Target, a Rib/alpha-like domain-containing protein from Bacilli: TPNVEDETVDFGGKVDLTDNVTNLGDLPSGTTVTDVTKTPIDTTQPGDYTGTIEVTYPDGSKETIDVPVHVVDNR

Starting antibody Fv: VH: EVQLVESGGGLVQPGGSLRLSCAASGFTVSNALISWVRQAPGKGLEWVASIYLKEGEIDYADSVKGRFTISADTSKNTAYLQMNSLRAEDTAVYYCARVKLSRRTFTLWGQGTLVTVSS VL: DIQMTQSPSSLSASVGDRVTITCRASQDIYGRLAWYQQKPGKAPKLLIYSASYLKSGVPSRFSGSGSGTDFTLTISSLQPEDFATYYCQQTLDLPWTFGQGTKVEIK

Predicted starting complex, target first:
């Protein structure tokens, strides 16, 4: 079962959620993670957003997980 | 098992060359910002070079520009640091690390590989 | 380049002590500061990002604060496993630069 941590991004920063899975080492060998967020998050607008990742297991099965994204107002 | 494993360190004479490898497991190098960070014996940390294939970005510290080349081979899921014209001051443990883009911090590190440049 | 200066270079402390380490940037870095812990023979480990945010899995006795050019790492009650060298890093601009380190030793 994948566990995700919230993403906190500095103002104007880039977002890539592929390393927000905190227990990836406990998942089956060969598991991969991709960032499948459809609407890019505007990191020049502070606030709370939702990103999405897709976890692909070695047997080809997949699941999607929402990742809370917090854009910090630290300009 | 998410990890980075460096190899290729060793003893080399000044003016020599060495190629370091950084093998990635548990994620693809093509989607990651990979950096080399070095630490001279008993000293602090120095960022050396970064590669981010997804956006075609490569950056070098001024101290290594023109002598070092960072690259990646996606078929082997491995990043490389080609070090030419080595100097005594390049002596260090070389770490590869993955950078968290949102914060530009080094969140995953390898074990390091020692490069010694000595006559 | 943004220069990072840590203070002190070393300190001696006892288990249970409150430890404070400071880091000064040569220009405003807008809270873009990380703290790392490094034990001998090991790679650094991220503790704090964006000045005050605790990395997942890091004990709550670690905290960070500061703004502008002045930043502080605090260990509220030092534990035996906290004897290490600590580095700050500015994360604003390339070249990413680190402080020279603060070694925390057992008294």
């Amino acid at each position: 079962t994948p566990n995700v941590e919230d993403e906190t991004v500095d103002f104007g920063g880039k977002v890539d959620l592929t390393d927000n899975v905190t227990n990836l080492g406990d998942l089956p060998s060969g598991t991969t993670v991709t960032d499948v967020t459809k609407t890019p998050i505007d990191t020049t607008q502070p606030g709370d957003y939702t990103g999405t990742i897709e976890v692909t297991y070695p047997d080809g099965s997949k699941e999607t997980i929402d990742v809370p994204v917090h854009v910090v107002d630290n300009r | 098992e998410v990890q980075l494993v460096e190899s290729g360190g060793g003893l080399v004479q000044p003016g020599g060359s060495l190629r370091l490898s950084c093998a990635a497991s548990g994620f693809t190098v093509s989607n990651a910002l990979i950096s080399w960070v070095r630490q001279a014996p008993g000293k602090g940390l120095e960022w050396v070079a970064s590669i981010y294939l997804k956006e075609g970005e490569i950056d070098y510290a001024d101290s290594v520009k023109g002598r070092f080349t960072i690259s990646a081979d996606t078929s082997k899921n491995t990043a490389y640091l080609q070090m030419n014209s080595l100097r005594a001051e390049d002596t260090a443990v070389y770490y590869c690390a993955r950078v968290k883009l949102s914060r530009r911090t080094f969140t995953l590190w390898g074990q390091g590989t020692l490069v010694t440049v000595s006559s | 380049d943004i220069q990072m200066t840590q203070s002190p270079s070393s300190l001696s402390a006892s288990v249970g002590d409150r430890v404070t380490i400071t880091c000064r940037a040569s220009q405003d870095i807008y809270g873009r500061l990380a703290w790392y812990q490094q034990k001998p023979g090991k790679a650094p480990k991220l503790l704090i990002y964006s000045a005050s945010y605790l990395k997942s899995g890091v004990p709550s006795r670690f905290s960070g604060s500061g703004s502008g050019t002045d930043f502080t790492l605090t260990i509220s009650s030092l534990q035996p496993e906290d004897f290490a060298t600590y580095y700050c890093q500015q994360t604003l601009d390339l070249p990413w630069t680190f402080g020279q380190g603060t070694k925390v030793e057992i008294k």

The site centres on the target's Glu7–Thr8–Val9 strand and the loops carrying Asp10, Lys14, Asp16 and Asp19. It is mostly acidic, with Leu24 on one flank and Asn74 and Arg75 on another. CDR-H3 lies along the strand, while the light chain approaches Thr8, Asp10 and the C-terminus.

Antibody residues are marked HC or LC and numbered sequentially along each chain; unmarked residues are the target's. Each variant is built on, and compared with, the best design so far, the template. All structures and changes in binding here are computed, not measured.

We begin with HC Leu101 to Val and LC Tyr30 to Asp. The leucine rests against Asp16, the tyrosine against Arg75. The pair is a large predicted loss for binding, with no reliable pose. Valine may be too short, or aspartate a poor substitute for a ring, but the two effects cannot be separated.

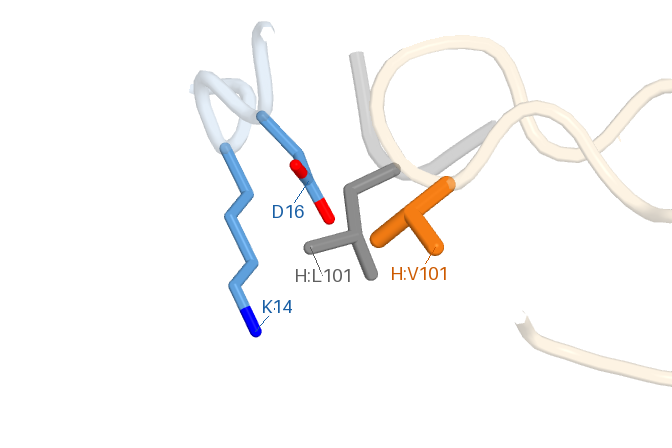
HC Leu101 to Val near Lys14 and Asp16, with the old side chain gray, the new one orange and target residues blue. Only one of the repeated predictions is pictured each time, with dashes for its possible hydrogen bonds; the description keeps to bonds found in a majority of the models.

HC Leu101 to Ile comes with LC Ser50 to Trp, replacing a serine that hydrogen-bonds to Asp10. Following these mutations, the modelled complex shows severely impaired binding. Its pose is again uncertain. Tryptophan could crowd the space around Asp10, and a beta-branched residue may fit poorly at HC 101.

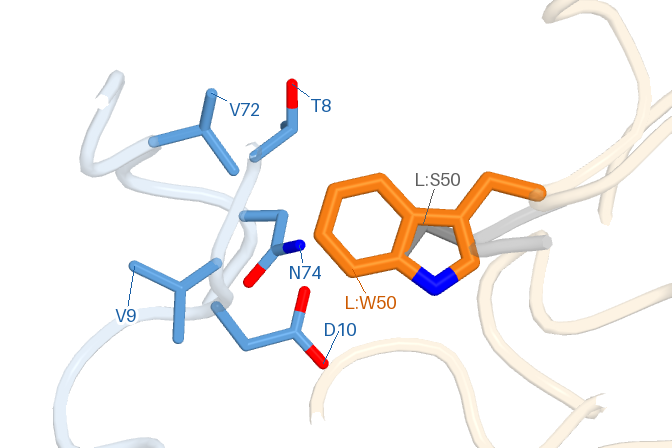
LC Ser50 to Trp, with Thr8, Val9, Asp10 and Asn74.

Next are HC Asn31 to Tyr and LC Ser56 to Leu, where the old residues only graze Asp16 and Glu5, respectively. Predicted affinity is maintained. The tyrosine stays marginal and the leucine settles against Thr22, a contact probably too peripheral to matter much.

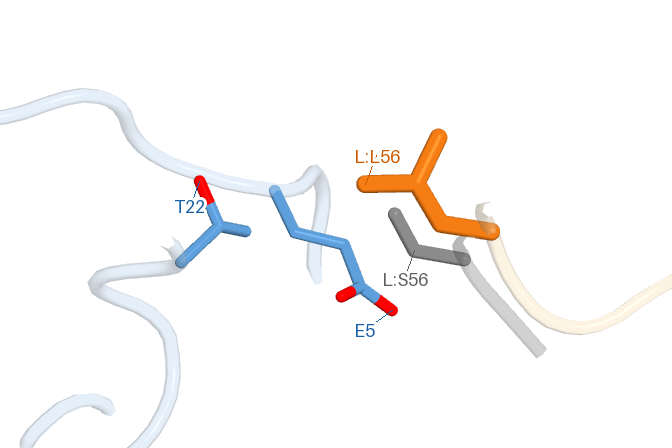
LC Ser56 to Leu, with Glu5 and Thr22.

LC Tyr53 to Arg replaces a ring lying against Thr8. For predicted binding, the mutation is harmful. Arginine still covers Thr8, and salt bridges appear from HC Arg98 to Asp16 and HC Arg103 to Glu5. However, LC Ser50 loses its hydrogen bond to Asp10, and LC Arg32 its bond to the Phe11 backbone. In this template, the trade appears unfavorable.

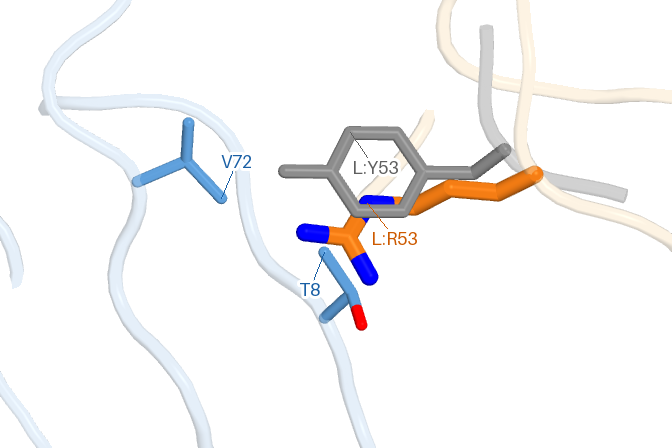
LC Tyr53 to Arg, with Thr8 and Val72.

HC Asn31 to Arg, at the fringe of Asp16, is paired with LC Tyr49 to His, a framework position touching Thr8. Together they are a predicted loss for binding. The arginine merely brushes Asp16 and Asp35, and the histidine makes no lasting contact. The previous variant's rearrangement recurs, and HC Arg98 also gives up its salt bridge to Asp19. Uncovering Thr8 may contribute.

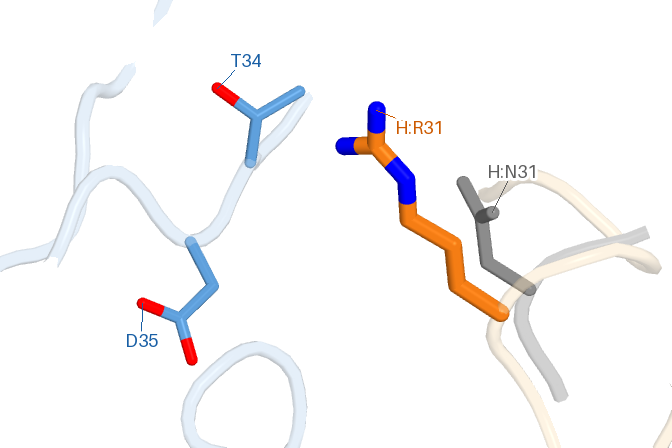
HC Asn31 to Arg, with Thr34 and Asp35.

LC Tyr30 to Trp and LC Arg32 to Thr come next. The tyrosine meets Arg75, while the arginine lies against Asp10 and hydrogen-bonds to Asn74 and the backbones of Phe11 and Asn74. After both mutations, the complex is predicted to bind less well. No dependable pose emerges. Threonine is probably too short to maintain that network, though the larger ring could also interfere.

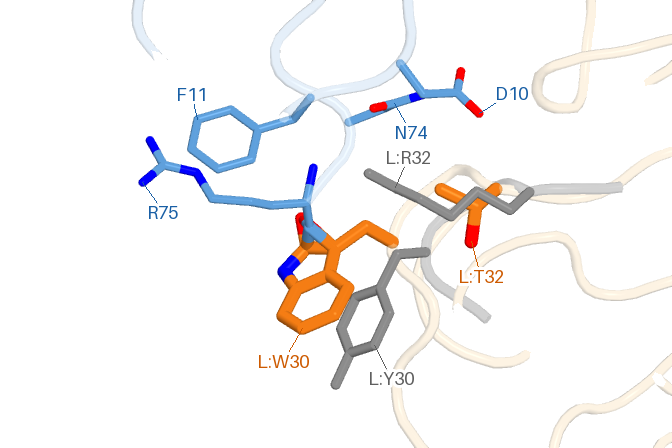
LC Arg32 to Thr and LC Tyr30 to Trp, with Asp10, Phe11, Asn74 and Arg75.

Now consider HC Asn31 to Lys with HC Arg104 to Asn. The first position skims Asp16, and the second has no consistent contact. Predicted affinity improves, and this variant becomes the template. Neither residue engages the target any more than before, so the contacts do not explain the gain or say which mutation supplies it.

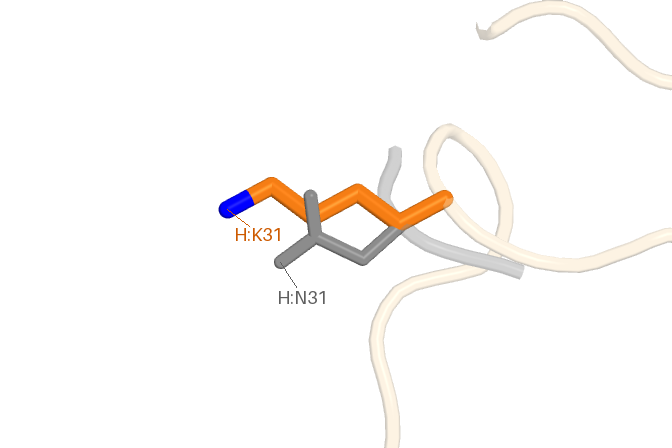
HC Asn31 to Lys, with no target residue near enough to be drawn.

HC Arg103 to Val removes a salt bridge to Glu7 and a hydrogen bond to the Thr8 backbone. For predicted binding, this is beneficial, and the valine is carried forward. It only lightly touches Thr8 and Asp10. A compact, beta-branched residue may steady the loop along the strand, while HC Lys100 is still there to pair with Glu7.

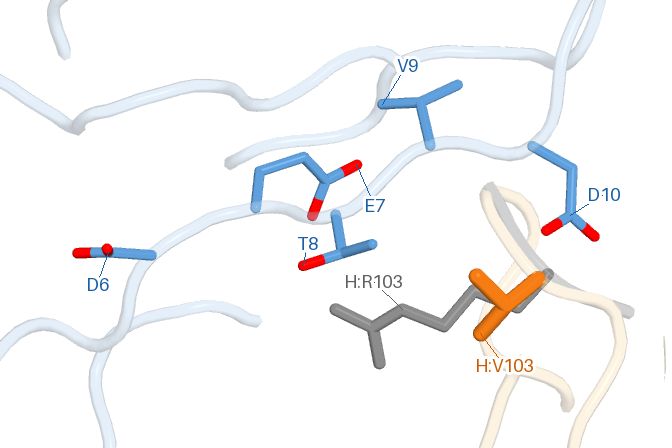
HC Arg103 to Val, beside the stretch from Asp6 to Asp10.

HC Gly26 to Leu, just within reach of Leu24, is combined with another try of LC Tyr53 to Arg over Thr8. The combination is a predicted gain for binding, and both mutations enter the template. The leucine grazes Leu24 and Thr31, and the arginine keeps the Thr8 contact. The hydrogen bonds from LC Ser50 to Asp10 and LC Arg32 to Phe11 disappear again, but now LC Arg32 forms a salt bridge with Asp10 and HC Val103 closes onto Thr8. Since LC Arg53 alone was unfavorable earlier, either the leucine outweighs it or the altered template suits it better.

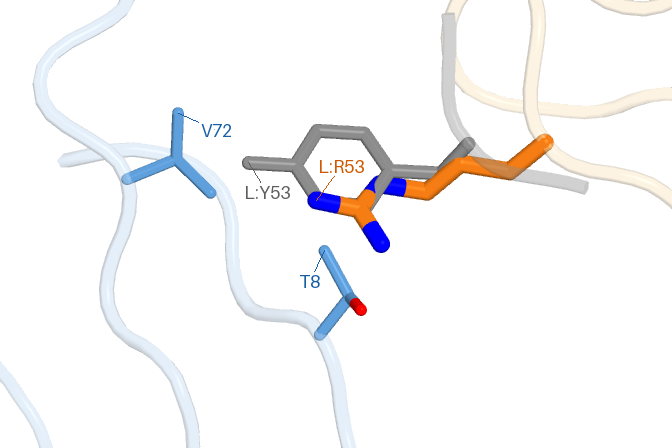
LC Tyr53 to Arg in the updated template, with Thr8 and Val72.

HC Leu26 to Ile accompanies LC Ser56 to His. The leucine sits at the edge of Leu24 and Thr31, the serine at the edge of Glu5 and Thr22. With these mutations, the modelled complex shows essentially unchanged binding, so the template stays. Histidine reaches Thr22, and isoleucine packs against Leu24 as HC Val2 loses it, perhaps just exchanging one hydrophobic contact for another.

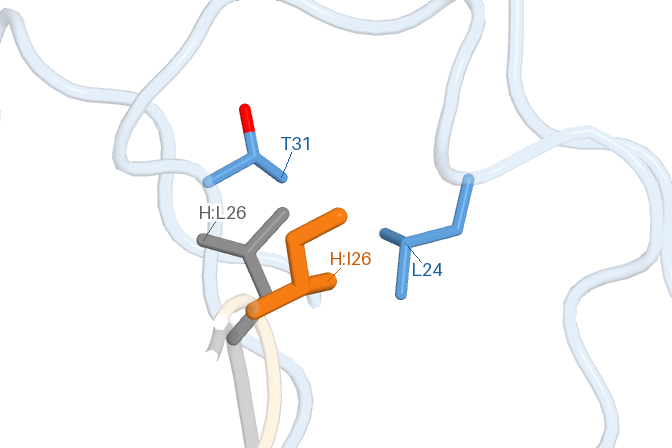
HC Leu26 to Ile, with Leu24 and Thr31.

HC Tyr52 to Glu replaces a ring against Lys14, and HC Ser102 to Asn alters the middle of the interface. That serine touches Val9 and hydrogen-bonds to Glu7 and the Thr8 backbone, while its main chain pairs with those of Asp10 and Lys14. Predicted affinity worsens sharply. Glutamate gains a salt bridge to Lys14, but HC Glu55 stops packing there. Asparagine keeps the backbone bonds yet loses the hydrogen bond to Glu7. It may be too bulky, or the glutamate may overload an already acidic CDR-H2.

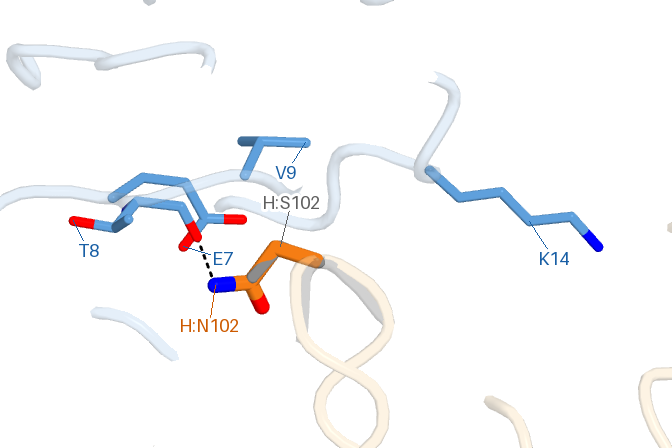
HC Ser102 to Asn, with Glu7, Thr8, Val9 and Lys14.

HC Val103 to Asn changes the residue now nestled against Thr8. In the prediction, this is harmful to binding. Asparagine only brushes Thr8 and Asp10, and HC Lys100 loses a hydrogen bond to the Asp16 backbone. This fits the idea that valine both covers Thr8 and supports the loop.

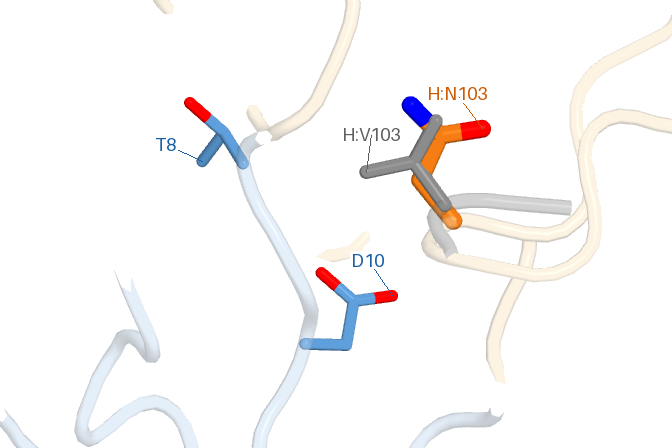
HC Val103 to Asn, with Thr8 and Asp10.

HC Arg98 to Leu is tried with HC Ser102 to Tyr. The arginine bridges Asp16 and Asp19 and hydrogen-bonds to Thr18, while the serine sits against the strand. The result is a large predicted loss for binding, without a trustworthy pose. Leucine cannot pair with the aspartates, and tyrosine probably lacks room; either could be enough.

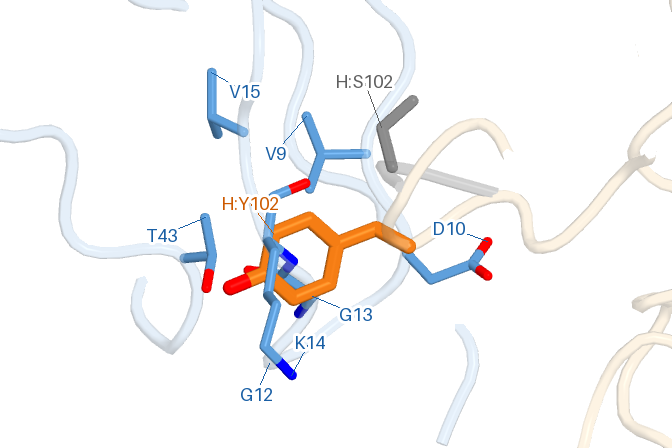
HC Ser102 to Tyr, laid onto the template's pose, with Val9, Asp10, Lys14 and neighbouring residues.

HC Leu26 to Gly restores the original residue near Leu24 and Thr31, while HC Val103 to His changes the contact with Thr8. Following these mutations, the computed complex shows impaired binding. Glycine loses touch with the target, and histidine only skims Thr8 and Asp10. LC Arg32 trades its Asp10 salt bridge for the earlier Phe11 backbone bond. Looser packing at either mutated position could be responsible.

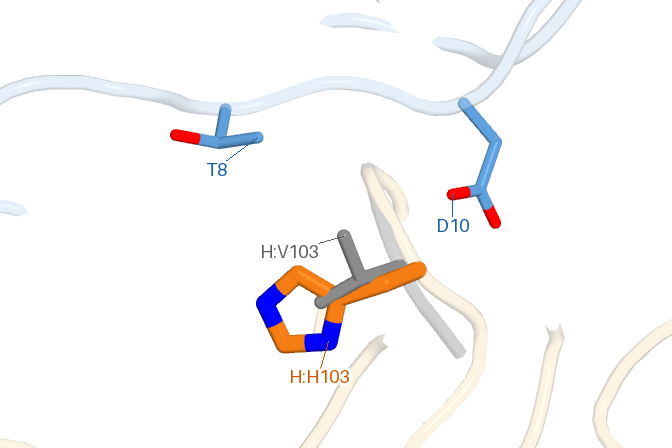
HC Val103 to His, with Thr8 and Asp10.

HC Leu101 to Glu and LC Arg32 to Ser replace the leucine lying on Lys14 and Asp16 and the arginine holding Asp10 and Asn74. Predicted affinity falls steeply, and the pose becomes uncertain. Glutamate would likely be repelled by Asp16, and serine has neither the charge nor the reach of arginine.

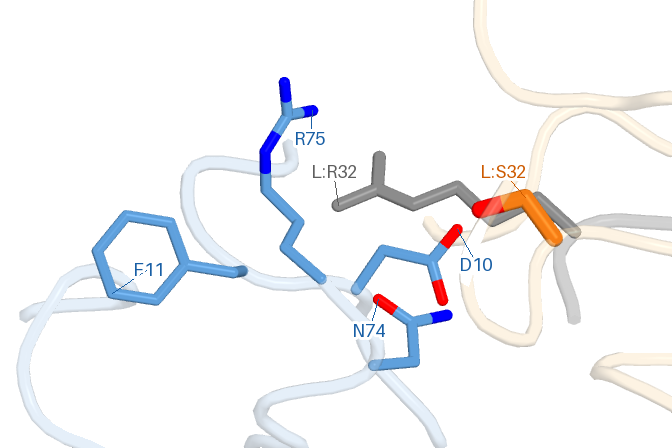
LC Arg32 to Ser, with Asp10, Phe11, Asn74 and Arg75.

The best design overall carries HC Leu26, Lys31, Val103 and Asn104, with LC Arg53. It has a confidently modelled interface and is predicted to bind far better than the starting Fv.

Final sequence: VH: EVQLVESGGGLVQPGGSLRLSCAASLFTVSKALISWVRQAPGKGLEWVASIYLKEGEIDYADSVKGRFTISADTSKNTAYLQMNSLRAEDTAVYYCARVKLSVNTFTLWGQGTLVTVSS VL: DIQMTQSPSSLSASVGDRVTITCRASQDIYGRLAWYQQKPGKAPKLLIYSASRLKSGVPSRFSGSGSGTDFTLTISSLQPEDFATYYCQQTLDLPWTFGQGTKVEIK

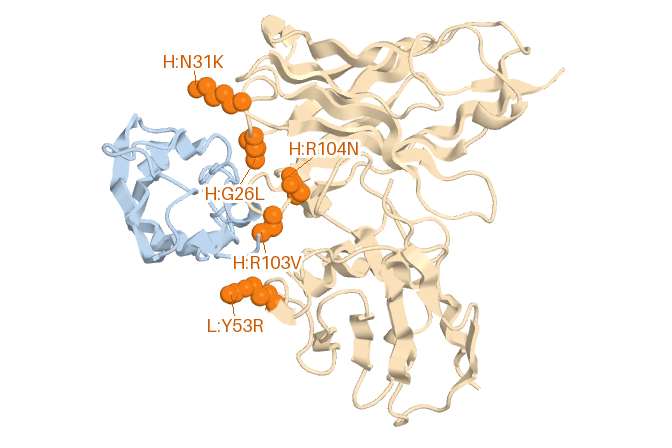
The final complex, with the target pale blue, the binder pale orange and side chains that differ from the start as orange spheres.

The predictions favor a CDR-H3 held closely against the target strand. That means basic residues at HC 98 and 100 for Glu7, Asp16 and Asp19, leucine at HC 101 over Lys14 and Asp16, a small serine at HC 102 hydrogen-bonding to the strand, and a compact hydrophobic valine at HC 103 against Thr8. Around this core, they favor keeping LC Arg32 for Asp10 and Asn74, LC Tyr30 against Arg75, and HC Tyr52 with HC Glu55 and Glu57 around Lys14. A branched hydrophobic residue suits HC 26 near Leu24, whereas HC 31 and LC 56 seem tolerant and LC Arg53 may depend on its surroundings.

The predictions argue against arginine or asparagine at HC 103. On the weaker evidence of paired mutations, they also discourage replacing HC Leu101 or Arg98, enlarging HC Ser102 or LC Ser50, and shortening LC Arg32. Acidic as this site is, extra positive charge or another salt bridge does not by itself improve predicted binding.